# Fitting a helical minibinder around a tryptophan and its acidic neighbors

A loop tryptophan, with glutamates nearby, marks this site on a carboxypeptidase regulatory-like domain-containing protein from Flavobacterium.

Target sequence: MLSLSVACSGDDDNNDVVCTEEARAGLNVTVKDAETAQVLGEGVTVVAADGAYTETLQYLDAPAQFVGAWERAGTYTLTVTAEGYETFTSQPIAVGEDECHVISEIITVQLQPAD

The starting 76-residue binder: SISREELLRRLRAFVKRYGKENDPKVRALLELLRKGEMTMQDAARLMYILVKMVKEAGDDQSEVNRLIKDILKFVQ

Here is the predicted structure of the unmutated complex.
């Protein structure tokens, strides 16, 4: 197998990393009923907090999930509430970033039905 | 709930603070929002421009994150 190596030009200040110019969500949360595995959306509230910063995540379809922290790195705690369920509070979730974007965190939350 | 007209007014004032009111990409994306023709891809592009303006200035992101939530209400 012939392999041709092209020497990288050290004189070109062109960044080899080309960032897509479309915002990404730092938090992507799927919420499920812990007993049935049914994906929940209606009536569910997902709040993300990073110190004094708080945000209610927006519900989207396809895939069914709650999203936010758009291009905002931070350390988040989720609080998930819905009528008929025990409140869920997460451990801290670190949303990092590279030179272009946040590194999206994909999270599944299991809500326990309240008796 | 914010109207489309009020969101546009806030967005125009916001980009003006960063000297971007005449940037062709910004103007084109705001016109799509005005016309009710903004797709999710258009919104993602606008949101990225806004966040980059704030990050490059070293400013707090709370205001831009609130604007982003409002933009998403008007995506086609």
């Amino acid at each position: 197998m012939l392999s041709l190596s092209v020497a990288c030009s050290g004189d070109d200040d062109n960044n080899d990393v080309v960032c897509t110019e479309e915002a990404r969500a730092g938090l992507n949360v799927t919420v499920k009923d812990a007993e049935t595995a049914q994906v929940l959306g209606e009536g569910v509230t997902v709040v993300a907090a990073d110190g004094a910063y708080t945000e209610t995540l927006q519900y989207l379809d396809a895939p069914a999930q709650f999203v936010g922290a758009w291009e905002r790195a931070g350390t988040y705690t989720l609080t998930v509430t819905a009528e008929g369920y025990e409140t869920f509070t997460s451990q801290p979730i670190a949303v990092g970033e590279d030179e272009c974007h946040v590194i999206s965190e994909i999270i599944t939350v299991q809500l326990q039905p309240a008796d | 709930s914010i109207s489309r007209e009020e969101l546009l007014r806030r967005l125009r004032a916001f980009v003006k603070r960063y000297g971007k009111e005449n940037d062709p990409k910004v103007r084109a994306l705001l016109e799509l929002l005005r016309k009710g023709e903004m797709t999710m891809q258009d919104a993602a592009r606008l949101m990225y421009i806004l966040v980059k303006m704030v990050k490059e200035a070293g400013d707090d992101q709370s205001e831009v994150n609130r604007l982003i939530k409002d933009i998403l209400k008007f995506v086609q």

The binder's third helix faces the acidic loops, its fourth reaches the adjoining strands, and both meet target W70. Every effect described here rests on a model's assessment of a predicted interface, so structures and outcomes are computed, not measured. Each candidate is built from, and compared with, the best design so far.

## A to S at position 44

Binder A44, in helix 3, rests against target E22 and shares a backbone hydrogen bond with A23. With serine, the predicted effect is neutral. Both contacts persist, and the hydroxyl appears to find no partner, so alanine stays.

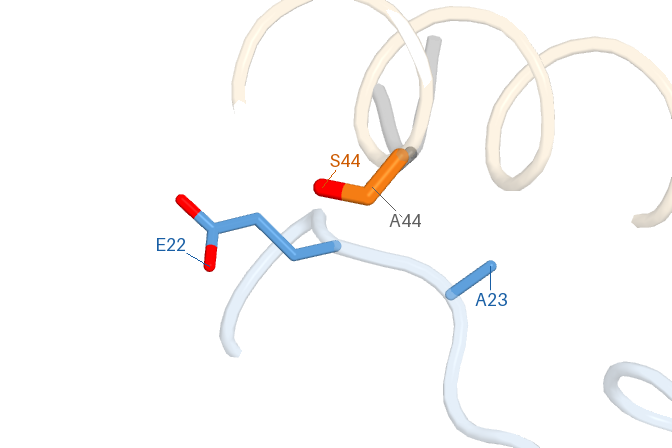
A to S at position 44 beside target E22 and A23, with the old side chain gray, the new one orange and target residues blue. In every panel, a dashed line is a polar contact in that particular model; the text follows the consensus of the predictions, so the two can differ.

## K to N at position 69

In helix 4, binder K69 lies against target strand residue E55. The predicted effect of asparagine is positive, and it is carried forward. N69 adds a hydrogen bond to E55, while binder S62 meets target Y53. The shorter amide probably suits the distance to this strand better.

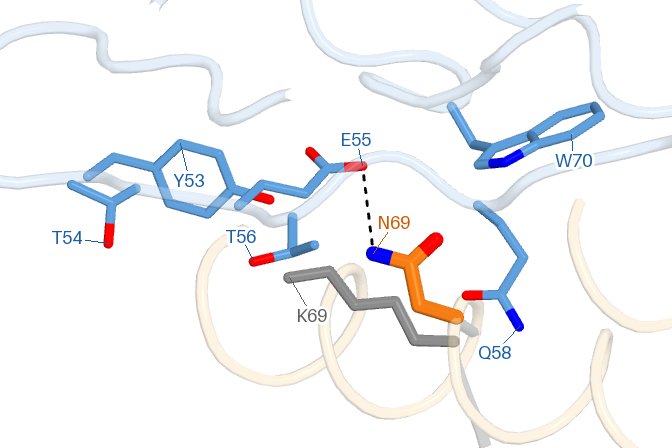
K to N at position 69, with target Y53, E55, T56 and Q58.

## M to W at position 47

Binder M47, in helix 3, touches target A23 and W70. This replacement has a negative predicted effect. Tryptophan reaches the same partners, but binder L72 loses target W70 and N69 no longer nestles against E55. The bulky ring may crowd helix 4 away.

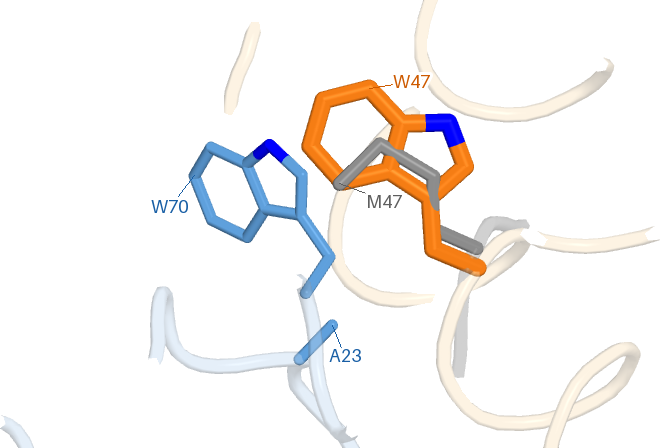
M to W at position 47, with target A23 and W70.

## F to I at position 74

Binder F74, in helix 4, has no lasting contact with the target. For isoleucine the predicted effect is positive, and the replacement is kept.

I74 also stays off the target, but binder N69 now bonds to the target's T56 backbone, and N69 and K73 meet target Q58. Binder Y48 gives up its contact with E71 and its bond to the C100 backbone, and Q61 its bond to the E71 backbone. An indirect shift of helix 4 toward the strands could explain the gain.

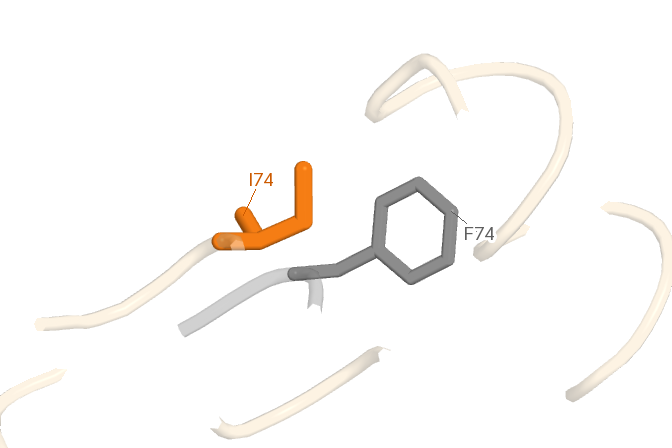
F to I at position 74, with no target residue near enough to draw.

## K to R at position 25

From helix 2, binder K25 forms a salt bridge with target E21. The predicted effect of arginine is negligible. The bridge survives, suggesting that either positive group serves, and lysine remains.

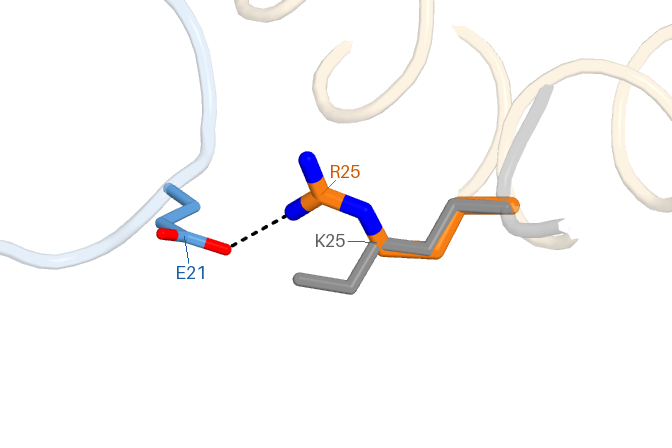
K to R at position 25, with target E21.

## R to K at position 45

Binder R45, in helix 3, makes a salt bridge with target E22. Lysine is neutral in its predicted effect and is not adopted. It only grazes E21 and E22, so the bridge seems dispensable, at least while the charge stays positive.

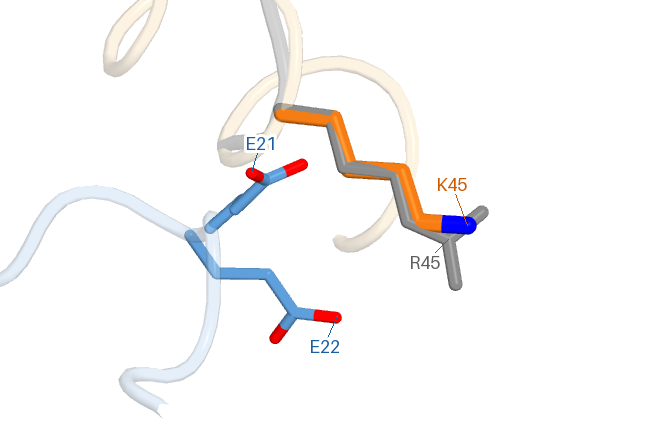
R to K at position 45, with target E21 and E22.

## Y to S at position 48

The ring of binder Y48, in helix 3, lies across target E21, E22, A23 and H101. Here the predicted effect is strongly negative. Serine still touches E22 and A23 and bonds to the E21 backbone, but loses H101. A small polar group apparently cannot make up for the ring's broad surface.

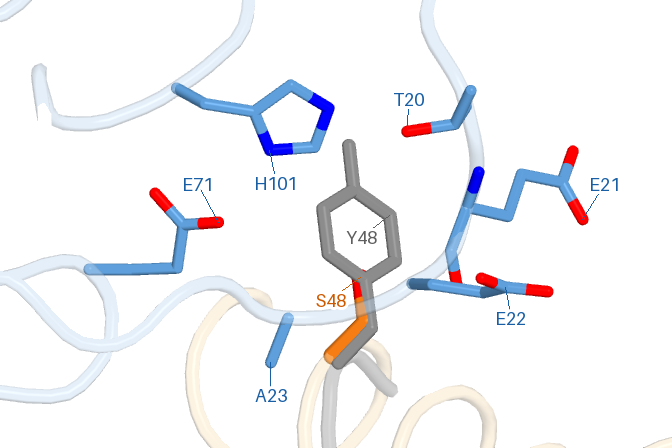
Y to S at position 48, with target E21, E22, A23 and H101.

## A to Q at position 44

Binder A44 sits against target E22, its backbone bonded to A23. Glutamine leaves the prediction essentially unchanged. It adds a further hydrogen bond to the A23 backbone, perhaps worth little more than the bonds to water it displaces.

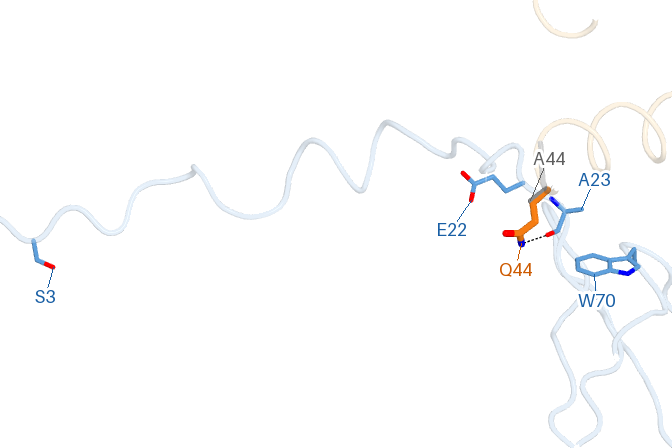
A to Q at position 44, with target S3, E22, A23 and W70.

## A to L at position 44

The same alanine, beside target E22 and A23, now becomes leucine. The predicted effect is neutral. Leucine reaches target W70 and preserves the backbone bond, which may matter more here than the side chain does.

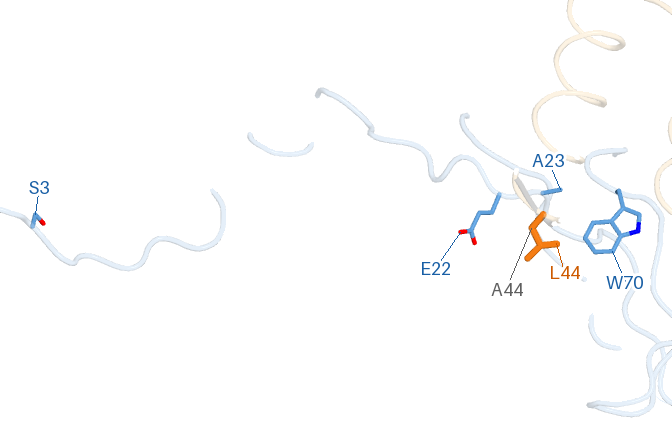
A to L at position 44, with target S3, E22, A23 and W70.

## Q to I at position 61

Early in helix 4, binder Q61 leans on target R72. Isoleucine has a large negative predicted effect. It still touches R72, and binder S62 gains contacts with Y53 and R72, but N69 loses target T56 and Q58. A branched hydrophobic group may reseat the helix at the expense of those strand contacts.

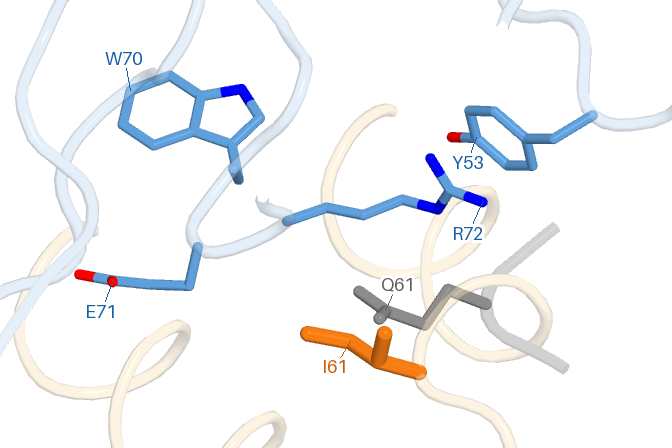
Q to I at position 61, with target Y53, W70, E71 and R72.

## N to Q at position 65

Binder N65, in helix 4, only brushes target Y53, E55 and W70. The predicted effect is positive, and Q65 joins N69 and I74 in the best design so far. Glutamine lies against W70 and hydrogen-bonds to its backbone, while binder Y48 regains target E71. The extra methylene likely brings the amide within reach.

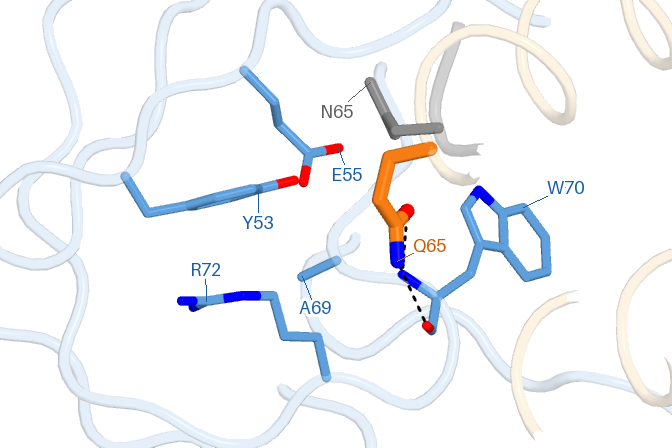
N to Q at position 65, with target Y53, E55 and W70.

## Q to V at position 65

Valine replaces binder Q65, which touches target W70 and bonds to its backbone. The predicted effect is sharply negative. V65 contacts E55 instead; binder N69 trades target T56 and Q58 for a bond to E55, and binder Q76 leaves target L60. Binder Y48 and Q61 recover their bonds to the target backbone, but these apparently cannot offset the loss of a long polar side chain at W70.

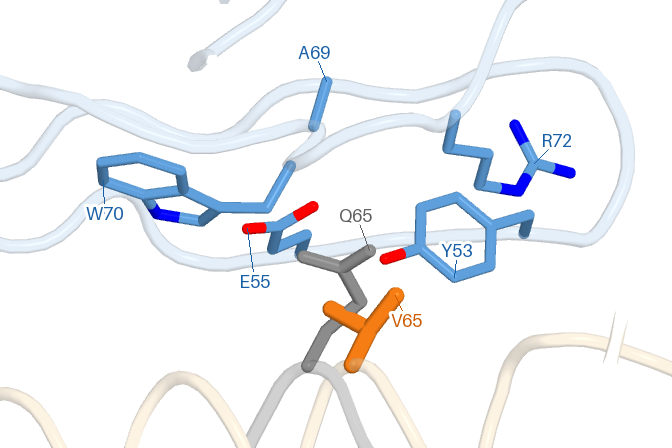
Q to V at position 65, with target Y53, E55 and W70.

## Q to S at position 61

Binder Q61, resting on target R72, is shortened to serine. The predicted effect is neutral, and glutamine stays. S61 scarcely reaches Y53 and R72, yet binder N69 keeps its strand contacts. This suggests that close contact with R72 is optional and that isoleucine's shape or hydrophobicity is the trouble, although that candidate has N65 in place of Q65.

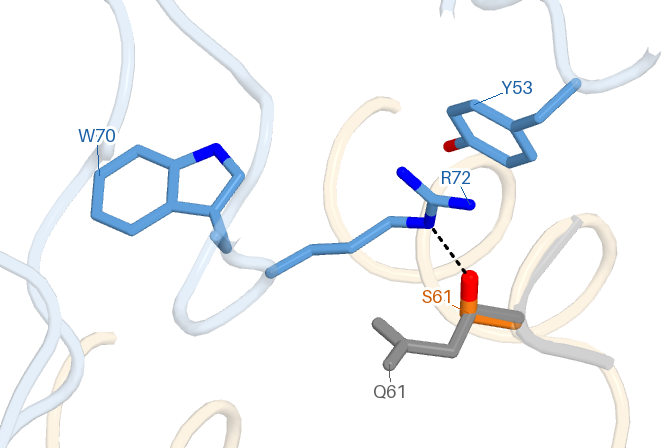
Q to S at position 61, with target Y53, W70 and R72.

## A to K at position 44

Lysine takes the place of binder A44, next to target E22 and A23. The prediction hardly moves. K44 keeps those contacts and touches W70, but forms no salt bridge with E22. This again fits a position that works mainly through its backbone.

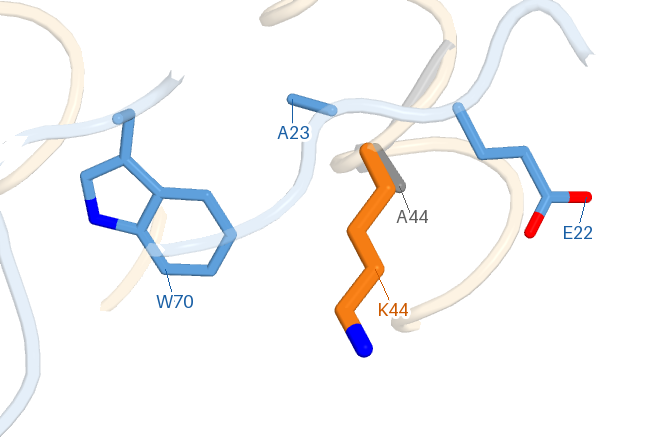
A to K at position 44, with target E22, A23 and W70.

## K to R at position 55

Binder K55, in helix 3, bonds to the target's E71 backbone and pairs with the charge of E97. Arginine's predicted effect is neutral. It reproduces both interactions, which probably explains the tie, though binder Y48 slips off E71.

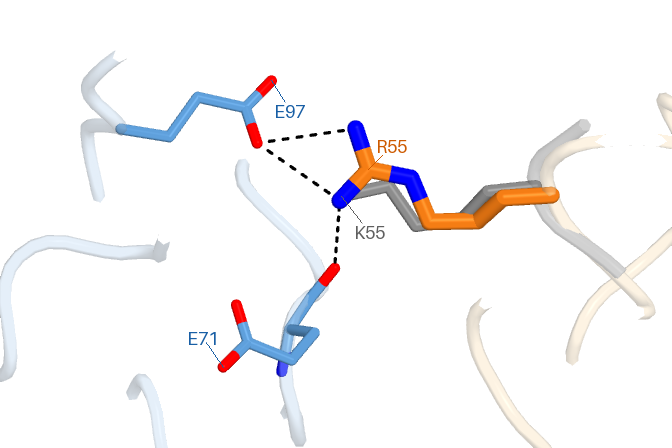
K to R at position 55, with target E71 and E97.

## R to D at position 45

This replacement reverses the charge of binder R45, the salt-bridge partner of target E22. The predicted effect is negative. Aspartate makes little contact with E21 or E22, binder Q41 lets go of E22, and Y48 loses E71. Since lysine drops the bridge without penalty, repulsion from the glutamates is the likelier cause.

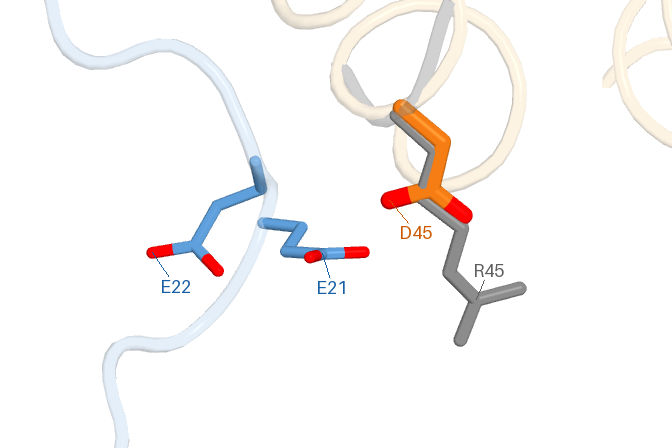
R to D at position 45, with target E21 and E22.

## K to R at position 25, alongside Q65

Binder K25, paired with target E21, again becomes arginine, now in the design carrying Q65. The predicted effect remains neutral. The salt bridge holds, and binder Y48 loses target E71 at no evident cost.

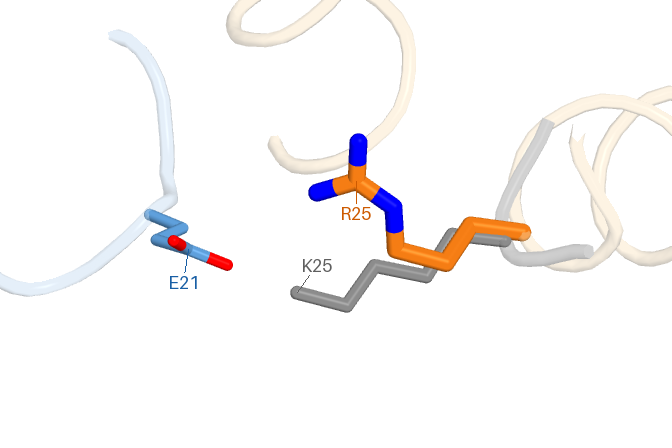
K to R at position 25, with target E21.

## Q to H at position 41

In helix 3, binder Q41 touches target E22 and hydrogen-bonds to it. Histidine brings no appreciable predicted change. Its ring makes both contacts, so it seems a fair substitute for the amide.

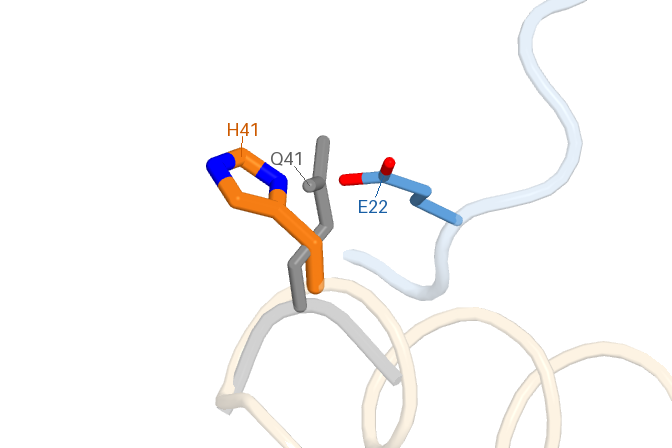
Q to H at position 41, with target E22.

## V to I at position 51

Binder V51, in helix 3, abuts target E71. With isoleucine the predicted effect is neutral, and valine stays. I51 also reaches W70, but binder Y48 loses E71 and K55 loses its bridge to E97. The gain and losses may cancel.

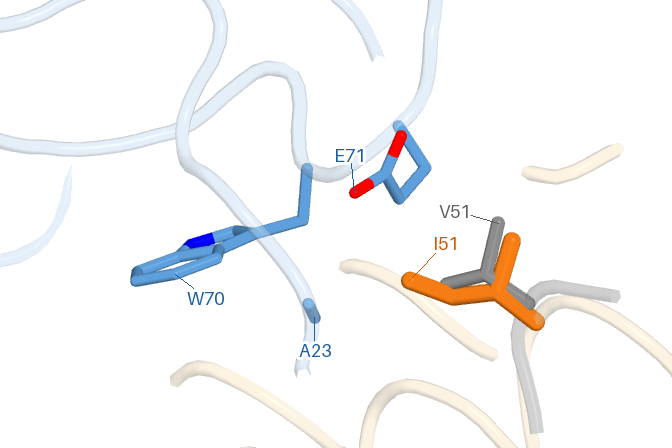
V to I at position 51, with target A23, W70 and E71.

## The design with N69, I74 and Q65

The best design overall: SISREELLRRLRAFVKRYGKENDPKVRALLELLRKGEMTMQDAARLMYILVKMVKEAGDDQSEVQRLINDILKIVQ

It carries K to N at position 69, F to I at position 74 and N to Q at position 65. Relative to the start, the predicted effect is strongly positive, and the interface is modelled with confidence.

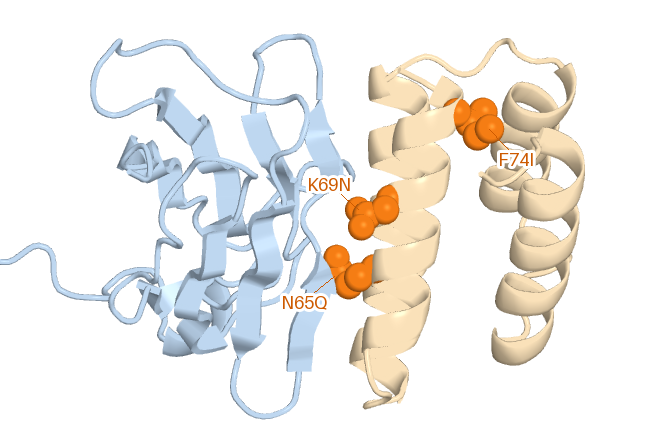
The final complex, with the target pale blue, the binder pale orange and side chains that differ from the start as orange spheres.

## What this target wants from a binder

The predictions favor a binder that surrounds target W70 while holding the neighboring strands. Binder M47, I68 and L72 supply hydrophobic cover, although the latter two are never varied. A long amide at 65 reaches the W70 backbone, a short one at 69 suits the strand, and isoleucine at 74 seems to help indirectly.

Along the acidic loops, the predictions favor a broad tyrosine ring at 48. Lysine and arginine do about equally well at 25, 45 and 55, as do glutamine and histidine at 41 and valine and isoleucine at 51. Position 44 accepts every side chain tried, always keeping its backbone bond.

They argue against tryptophan's bulk at 47, a small residue at 48, an acid at 45, and branched hydrophobic residues at 61 or 65. An added contact alone often leaves the prediction unchanged, so each replacement is best judged by what happens across the whole interface.